# Nanobody mutations at a helix-and-strand surface of a GIY-YIG nuclease

The site on this GIY-YIG nuclease family protein from Gammaproteobacteria mixes nonpolar side chains with acidic and basic ones, spread over helices and strands. A binder must cover the nonpolar patches without burying charges or backbone groups that lack a partner. All structures and binding effects described here came from computational prediction, and none was measured.

Target sequence: MWSLYLVRTACDRLYTGITTDVERRFRQHSKGRGAKALRGKGPLTLEFHTPIGDRAQASRVEYRVKQLTRAQKEAVLIRQALPEHCLEPL

Starting nanobody (VHH) sequence: QVQLQESGGGLVQAGGSLRLSCAASGTDLSINIVGWYRQAPGKERELVAGIRGDRPLVYADSVKGRFTISRDNAKNTVYLQMNSLKPEDTAVYYCAVVLPIQIPSGERYQYWGQGTQVTVSS

Numbering is sequential along each chain, without an antibody scheme. Initially, the nanobody's CDR1, CDR2 and framework residues Y37 and L47 gathered around the target helix carrying I78, while CDR3 met the target strand from L46 to H49. Each mutant was made from the running best and compared with it, beginning with the starting design.

## The helix face and the rim of the site

I33P replaced a CDR1 isoleucine that packed against target L77 and I78. Predicted affinity was essentially unchanged, and the starting design was retained. Proline only grazed I78, and binder L57 and V58 lost their packing on it. New contacts may have compensated: binder V98 and Q110 engaged target I78, and binder I103 reached target E23.

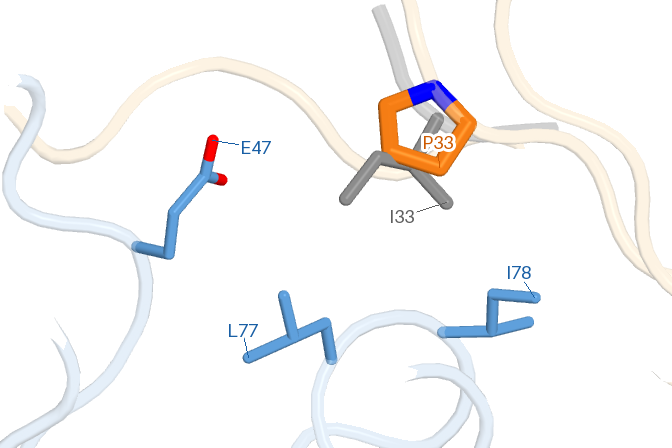
I33P beside target E47, L77 and I78, with the old side chain gray, the new one orange and target residues blue. The close-ups each come from a single predicted structure, whose polar contacts are dashed; some don't hold up in repeat predictions, and the text doesn't count them.

P104F altered a CDR3 proline resting on target E23. The mutation was predicted to impair binding and was dropped. Phenylalanine lay against target R27 instead, which apparently did not make up for losing the E23 contact or proline's restraint on the loop.

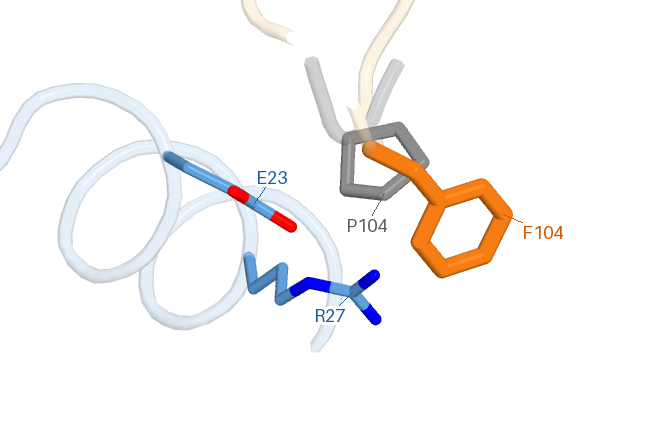
P104F with target E23 and R27.

L57M+R108L changed two loops. In CDR2, L57 had packed on target E74 and I78; in CDR3, R108 had hydrogen-bonded to the target's H49 backbone and to Q80, against which it also packed. Predicted affinity fell sharply, and the pair was discarded. No reliable binding orientation emerged. Leucine cannot make arginine's side-chain hydrogen bonds, but this mutant alone could not apportion the loss.

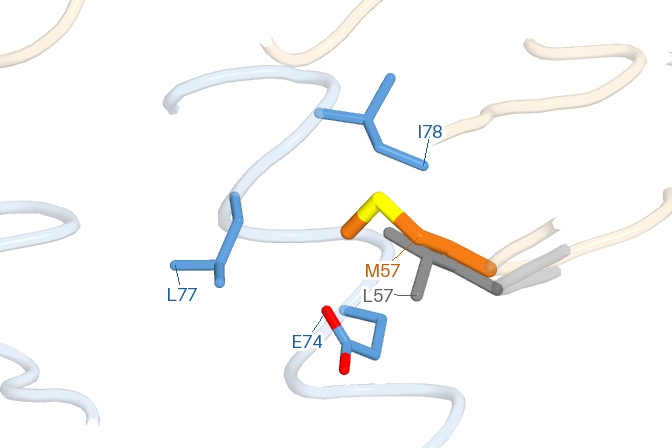
L57M with target E74, L77 and I78.

V58A shortened a CDR2 side chain in contact with target I78. It had no appreciable effect on predicted binding and was not adopted. Alanine stayed at the fringe of target A71 and I78, suggesting that valine contributed little in this design.

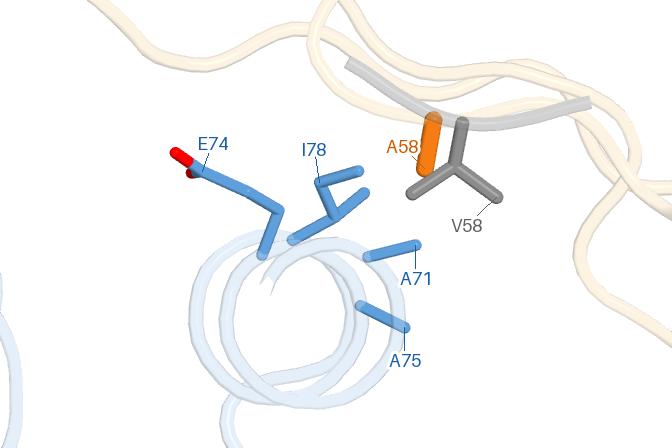
V58A with target A71, E74, A75 and I78.

I33V+Q110L combined a trim of the isoleucine lying on target L77 and I78 with replacement of a CDR3 glutamine that just brushed I78. The pair was predicted to destabilize the complex severely and was set aside. The nanobody could not be placed with confidence. Reduced packing or the loss of a polar amide could have been responsible, but neither mutation was tested alone.

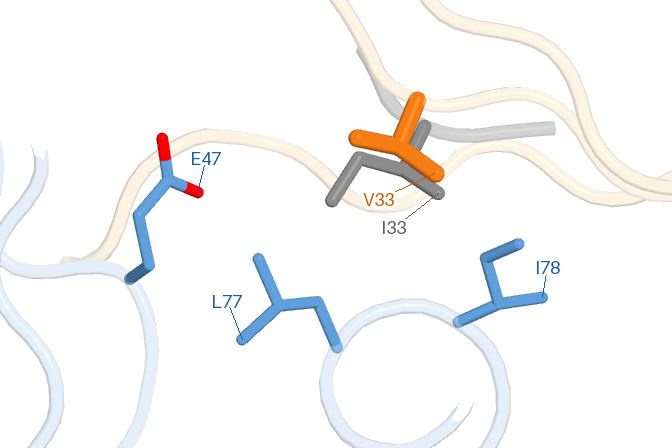
I33V with target E47, L77 and I78.

## Contacts along the strand and the helix

I101N put an amide in place of a CDR3 isoleucine that lay across target L46, E47, F48 and H49. Predicted affinity decreased, so isoleucine stayed. Asparagine made only marginal contact with L46 and H49, although binder Q110 gained a hydrogen bond to the target's I78 backbone. The polar side chain was probably a poorer cover for the strand.

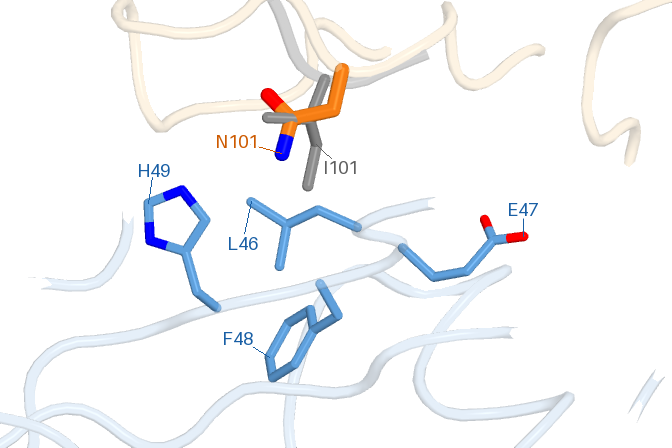
I101N with target L46, E47, F48 and H49.

L57F introduced a ring where the CDR2 leucine met target E74 and I78. This was predicted to impair binding greatly and was rejected. The model settled on no dependable arrangement, possibly because a rigid, bulky ring fitted poorly against the helix.

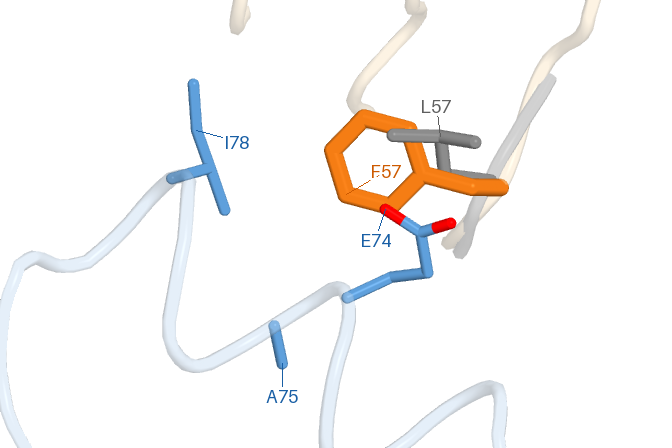
L57F with target E74, A75 and I78.

I101N+I103A again replaced the isoleucine covering the target strand, together with a CDR3 neighbor that lightly touched target F26 and L46. The complex was predicted to be less stable, and neither mutation was kept. N101 scarcely reached target L46, and A103 held no consistent contact. Because I101N had been unfavorable alone, the alanine's share was unclear.

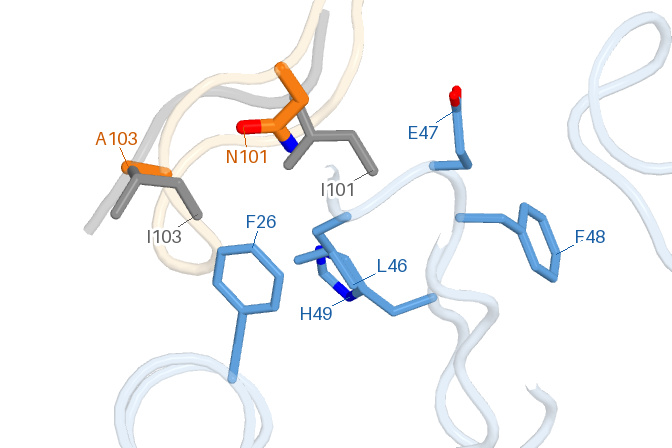
I101N+I103A with target F26, L46, E47, F48 and H49.

R108L, now on its own, replaced the arginine bonded to the target's H49 backbone and Q80. A large decrease in predicted affinity followed, and the starting design remained the running best. Again no convincing complex formed. This mutation was thus sufficient to account for the L57M+R108L result, and the arginine's hydrogen bonds probably helped anchor CDR3.

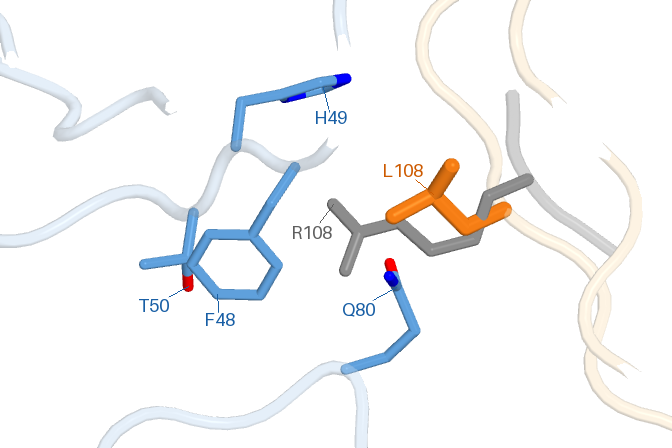
R108L with target F48, H49, T50 and Q80.

## CDR1 and CDR2 around target I78

I33H exchanged the CDR1 isoleucine on target L77 and I78 for an imidazole. Predicted affinity increased, and this mutant became the running best. Histidine packed on the same residues, while binder I103 settled onto target L46 and binder L57 lost its packing on I78. A flat, polar ring may suit a nonpolar patch bordered by charges, but the contacts did not clearly explain the gain.

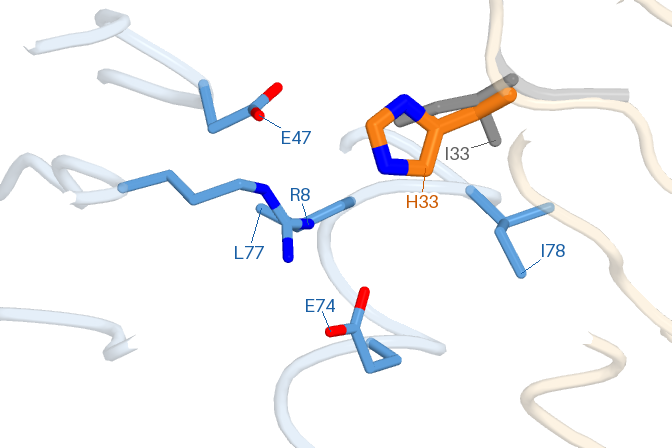
I33H with target R8, E47, E74, L77 and I78.

G50Y+R52E modified CDR2 at a glycine that skimmed target I78 and an arginine that packed against the like-charged target R8. Together they were predicted to destabilize the complex markedly and were not retained. The binding geometry was left uncertain. Glutamate might have complemented R8, but it could also have been repelled by target D12 or E47, and tyrosine may have lacked room. These effects could not be separated.

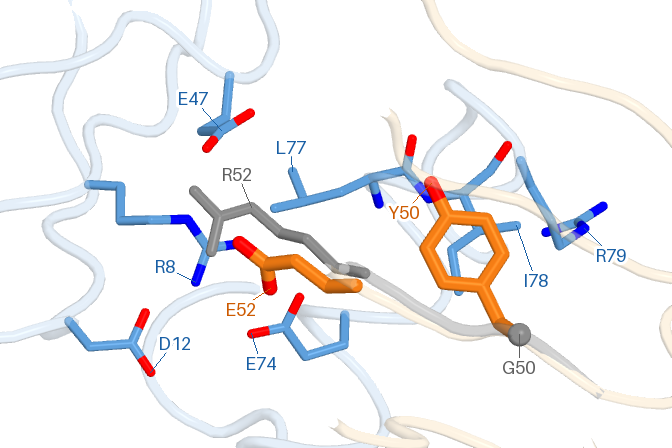
G50Y+R52E laid onto the earlier design's pose, with target R8, D12, E47, E74, L77, I78 and R79.

V58A was repeated in the H33 background, where the valine packed on target E74, A75 and I78. This time it was predicted to impair binding, and valine was kept. Alanine had no persistent target contact, though binder L57 regained I78. The same truncation probably cost more because the valine now covered more of the helix.

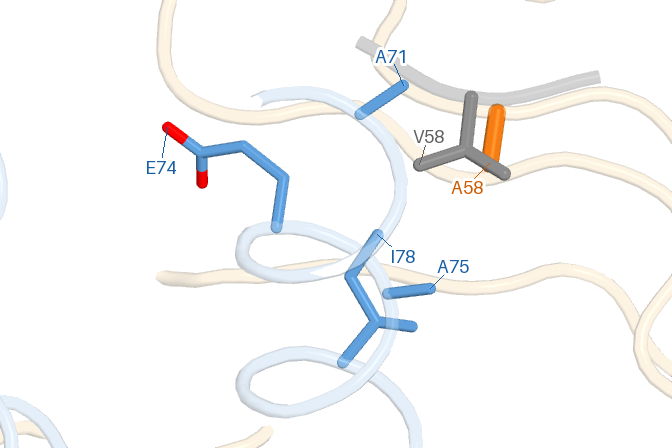
V58A with target A71, E74, A75 and I78.

## The CDR3 and CDR2 footprints

R108P removed the CDR3 side chain that still hydrogen-bonded to the target's H49 backbone and Q80. Predicted affinity declined, leaving the running best unchanged. Proline made no lasting contact. Binder H33 gained a hydrogen bond to target E74, and binder V98 and I103 added packing, but binder L47 and V58 lost contacts on the helix. As with leucine, the missing hydrogen bonds were the likely cause.

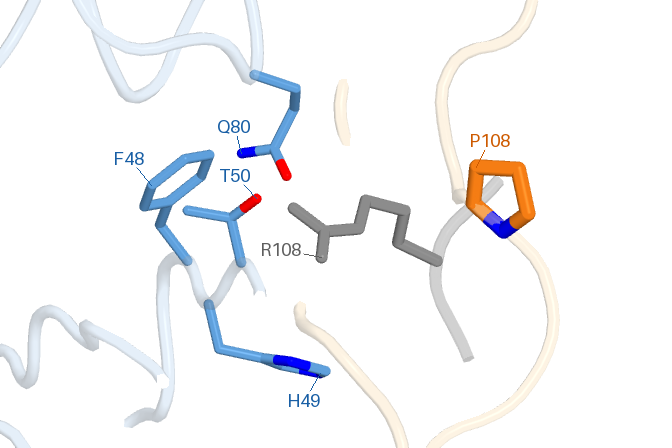
R108P with target F48, H49, T50 and Q80.

L57F was also revisited, with the leucine now packing only on target E74. It was predicted to destabilize the complex substantially and was again discarded. The ring spread over target A71, E74, A75 and I78, and binder H33 bonded to E74. However, framework Y37 lost its hydrogen bond to the target's I78 backbone, and framework L47 left target A75. The ring's wider contact seemed to come at the expense of the framework's fit.

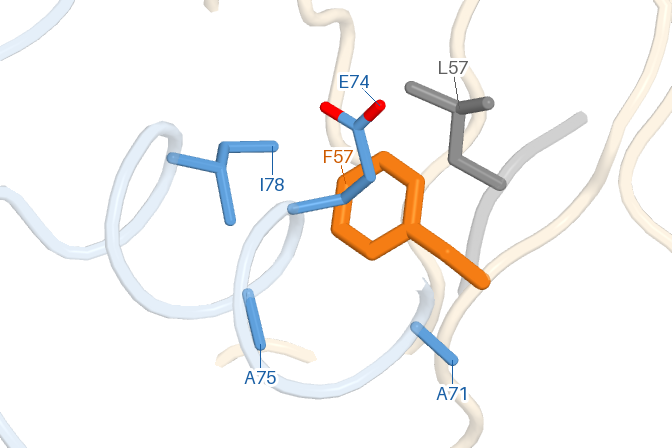
L57F with target A71, E74, A75 and I78.

G106L added a side chain to a CDR3 glycine whose backbone hydrogen-bonded to target H49. The mutation was predicted to improve binding and joined I33H in the running best. Leucine preserved that bond and packed on target V22, E23 and H49. It probably filled vacant space, burying more surface without disturbing the existing anchor.

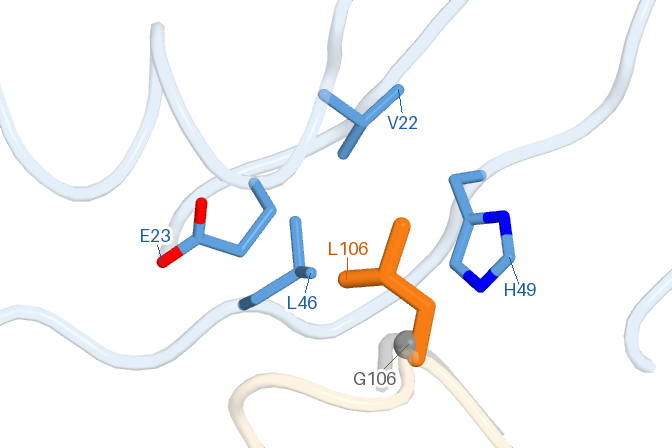
G106L with target V22, E23, L46 and H49.

L57I+I101P changed the CDR2 leucine on target E74 and the CDR3 isoleucine spanning target L46 to H49. Predicted affinity dropped steeply, and the pair was not carried forward. I57 packed on target E74 and I78, while P101 kept the strand contacts except F48. Binder H33 and R55 gained polar contacts with E74, but R55 approached the like-charged target R8, and binder L47, V58 and I103 lost packing. Proline may have distorted CDR3, although its effect was not isolated.

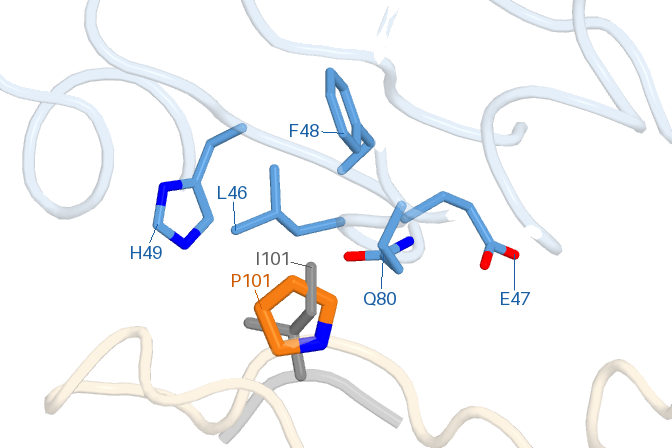
I101P with target L46, E47, F48, H49 and Q80.

L57I+I103P paired the same change at the leucine on target E74 with replacement of the CDR3 isoleucine now packed on target F26 and L46. This combination was predicted to stabilize the complex and became the running best. I57 again reached both E74 and I78, and P103 kept F26 and L46. Binder Q110 gained a hydrogen bond to the target's I78 backbone, while binder H33 lost target L77 and binder I101 lost target E47 and F48. Proline may have stiffened the loop in a suitable shape, but neither mutation could be credited alone. The contrast with the preceding mutant suggested that the proline's position mattered.

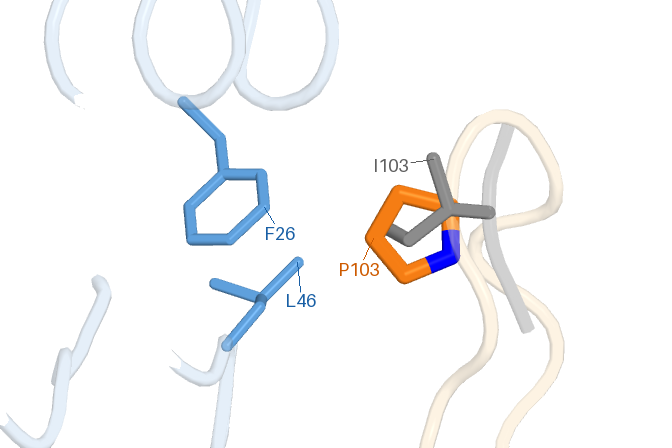
I103P with target F26 and L46.

## The interface as a whole

The best design overall was I33H+L57I+I103P+G106L. Its predicted binding was far stronger than that of the start, and its interface was modelled with confidence.

Final sequence: QVQLQESGGGLVQAGGSLRLSCAASGTDLSINHVGWYRQAPGKERELVAGIRGDRPIVYADSVKGRFTISRDNAKNTVYLQMNSLKPEDTAVYYCAVVLPIQPPSLERYQYWGQGTQVTVSS

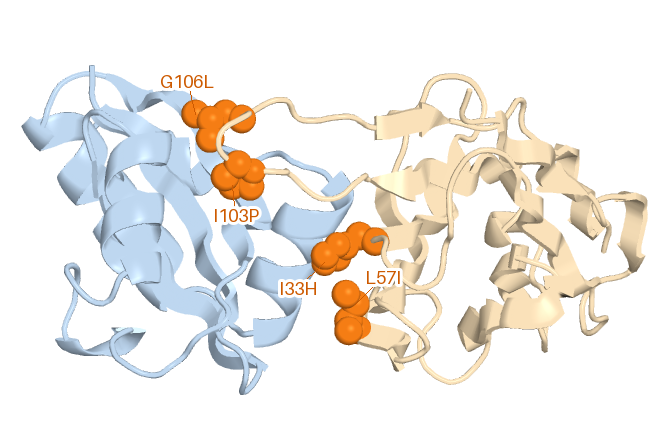
The final complex, with the target pale blue, the binder pale orange and side chains that differ from the start as orange spheres.

At the helix, the predictions favored surrounding target I78 with binder H33 and the aliphatic L47, I57, V58 and V98, while binder Y37 and Q110 hydrogen-bonded to its backbone. Binder R52 and R55 formed salt bridges with target D12, and R55 also with E74, despite lying near target R8 and R70.

Along the strand, they favored nonpolar CDR3 side chains: I101 and P103 on target L46, P103 also on F26, P104 on E23, and L106 against V22, E23 and H49. Hydrogen bonds to target H49 came from the backbone of binder L106 and from binder R108.

The predictions disfavored phenylalanine at binder positions 57 and 104, asparagine at 101, leucine or proline at 108, and alanine at 58 once that valine was well packed. G50Y+R52E, I33V+Q110L and L57I+I101P were unfavorable as pairs. Overall, the modelled site preferred added packing that left the hydrogen bonds to target H49 and I78 in place.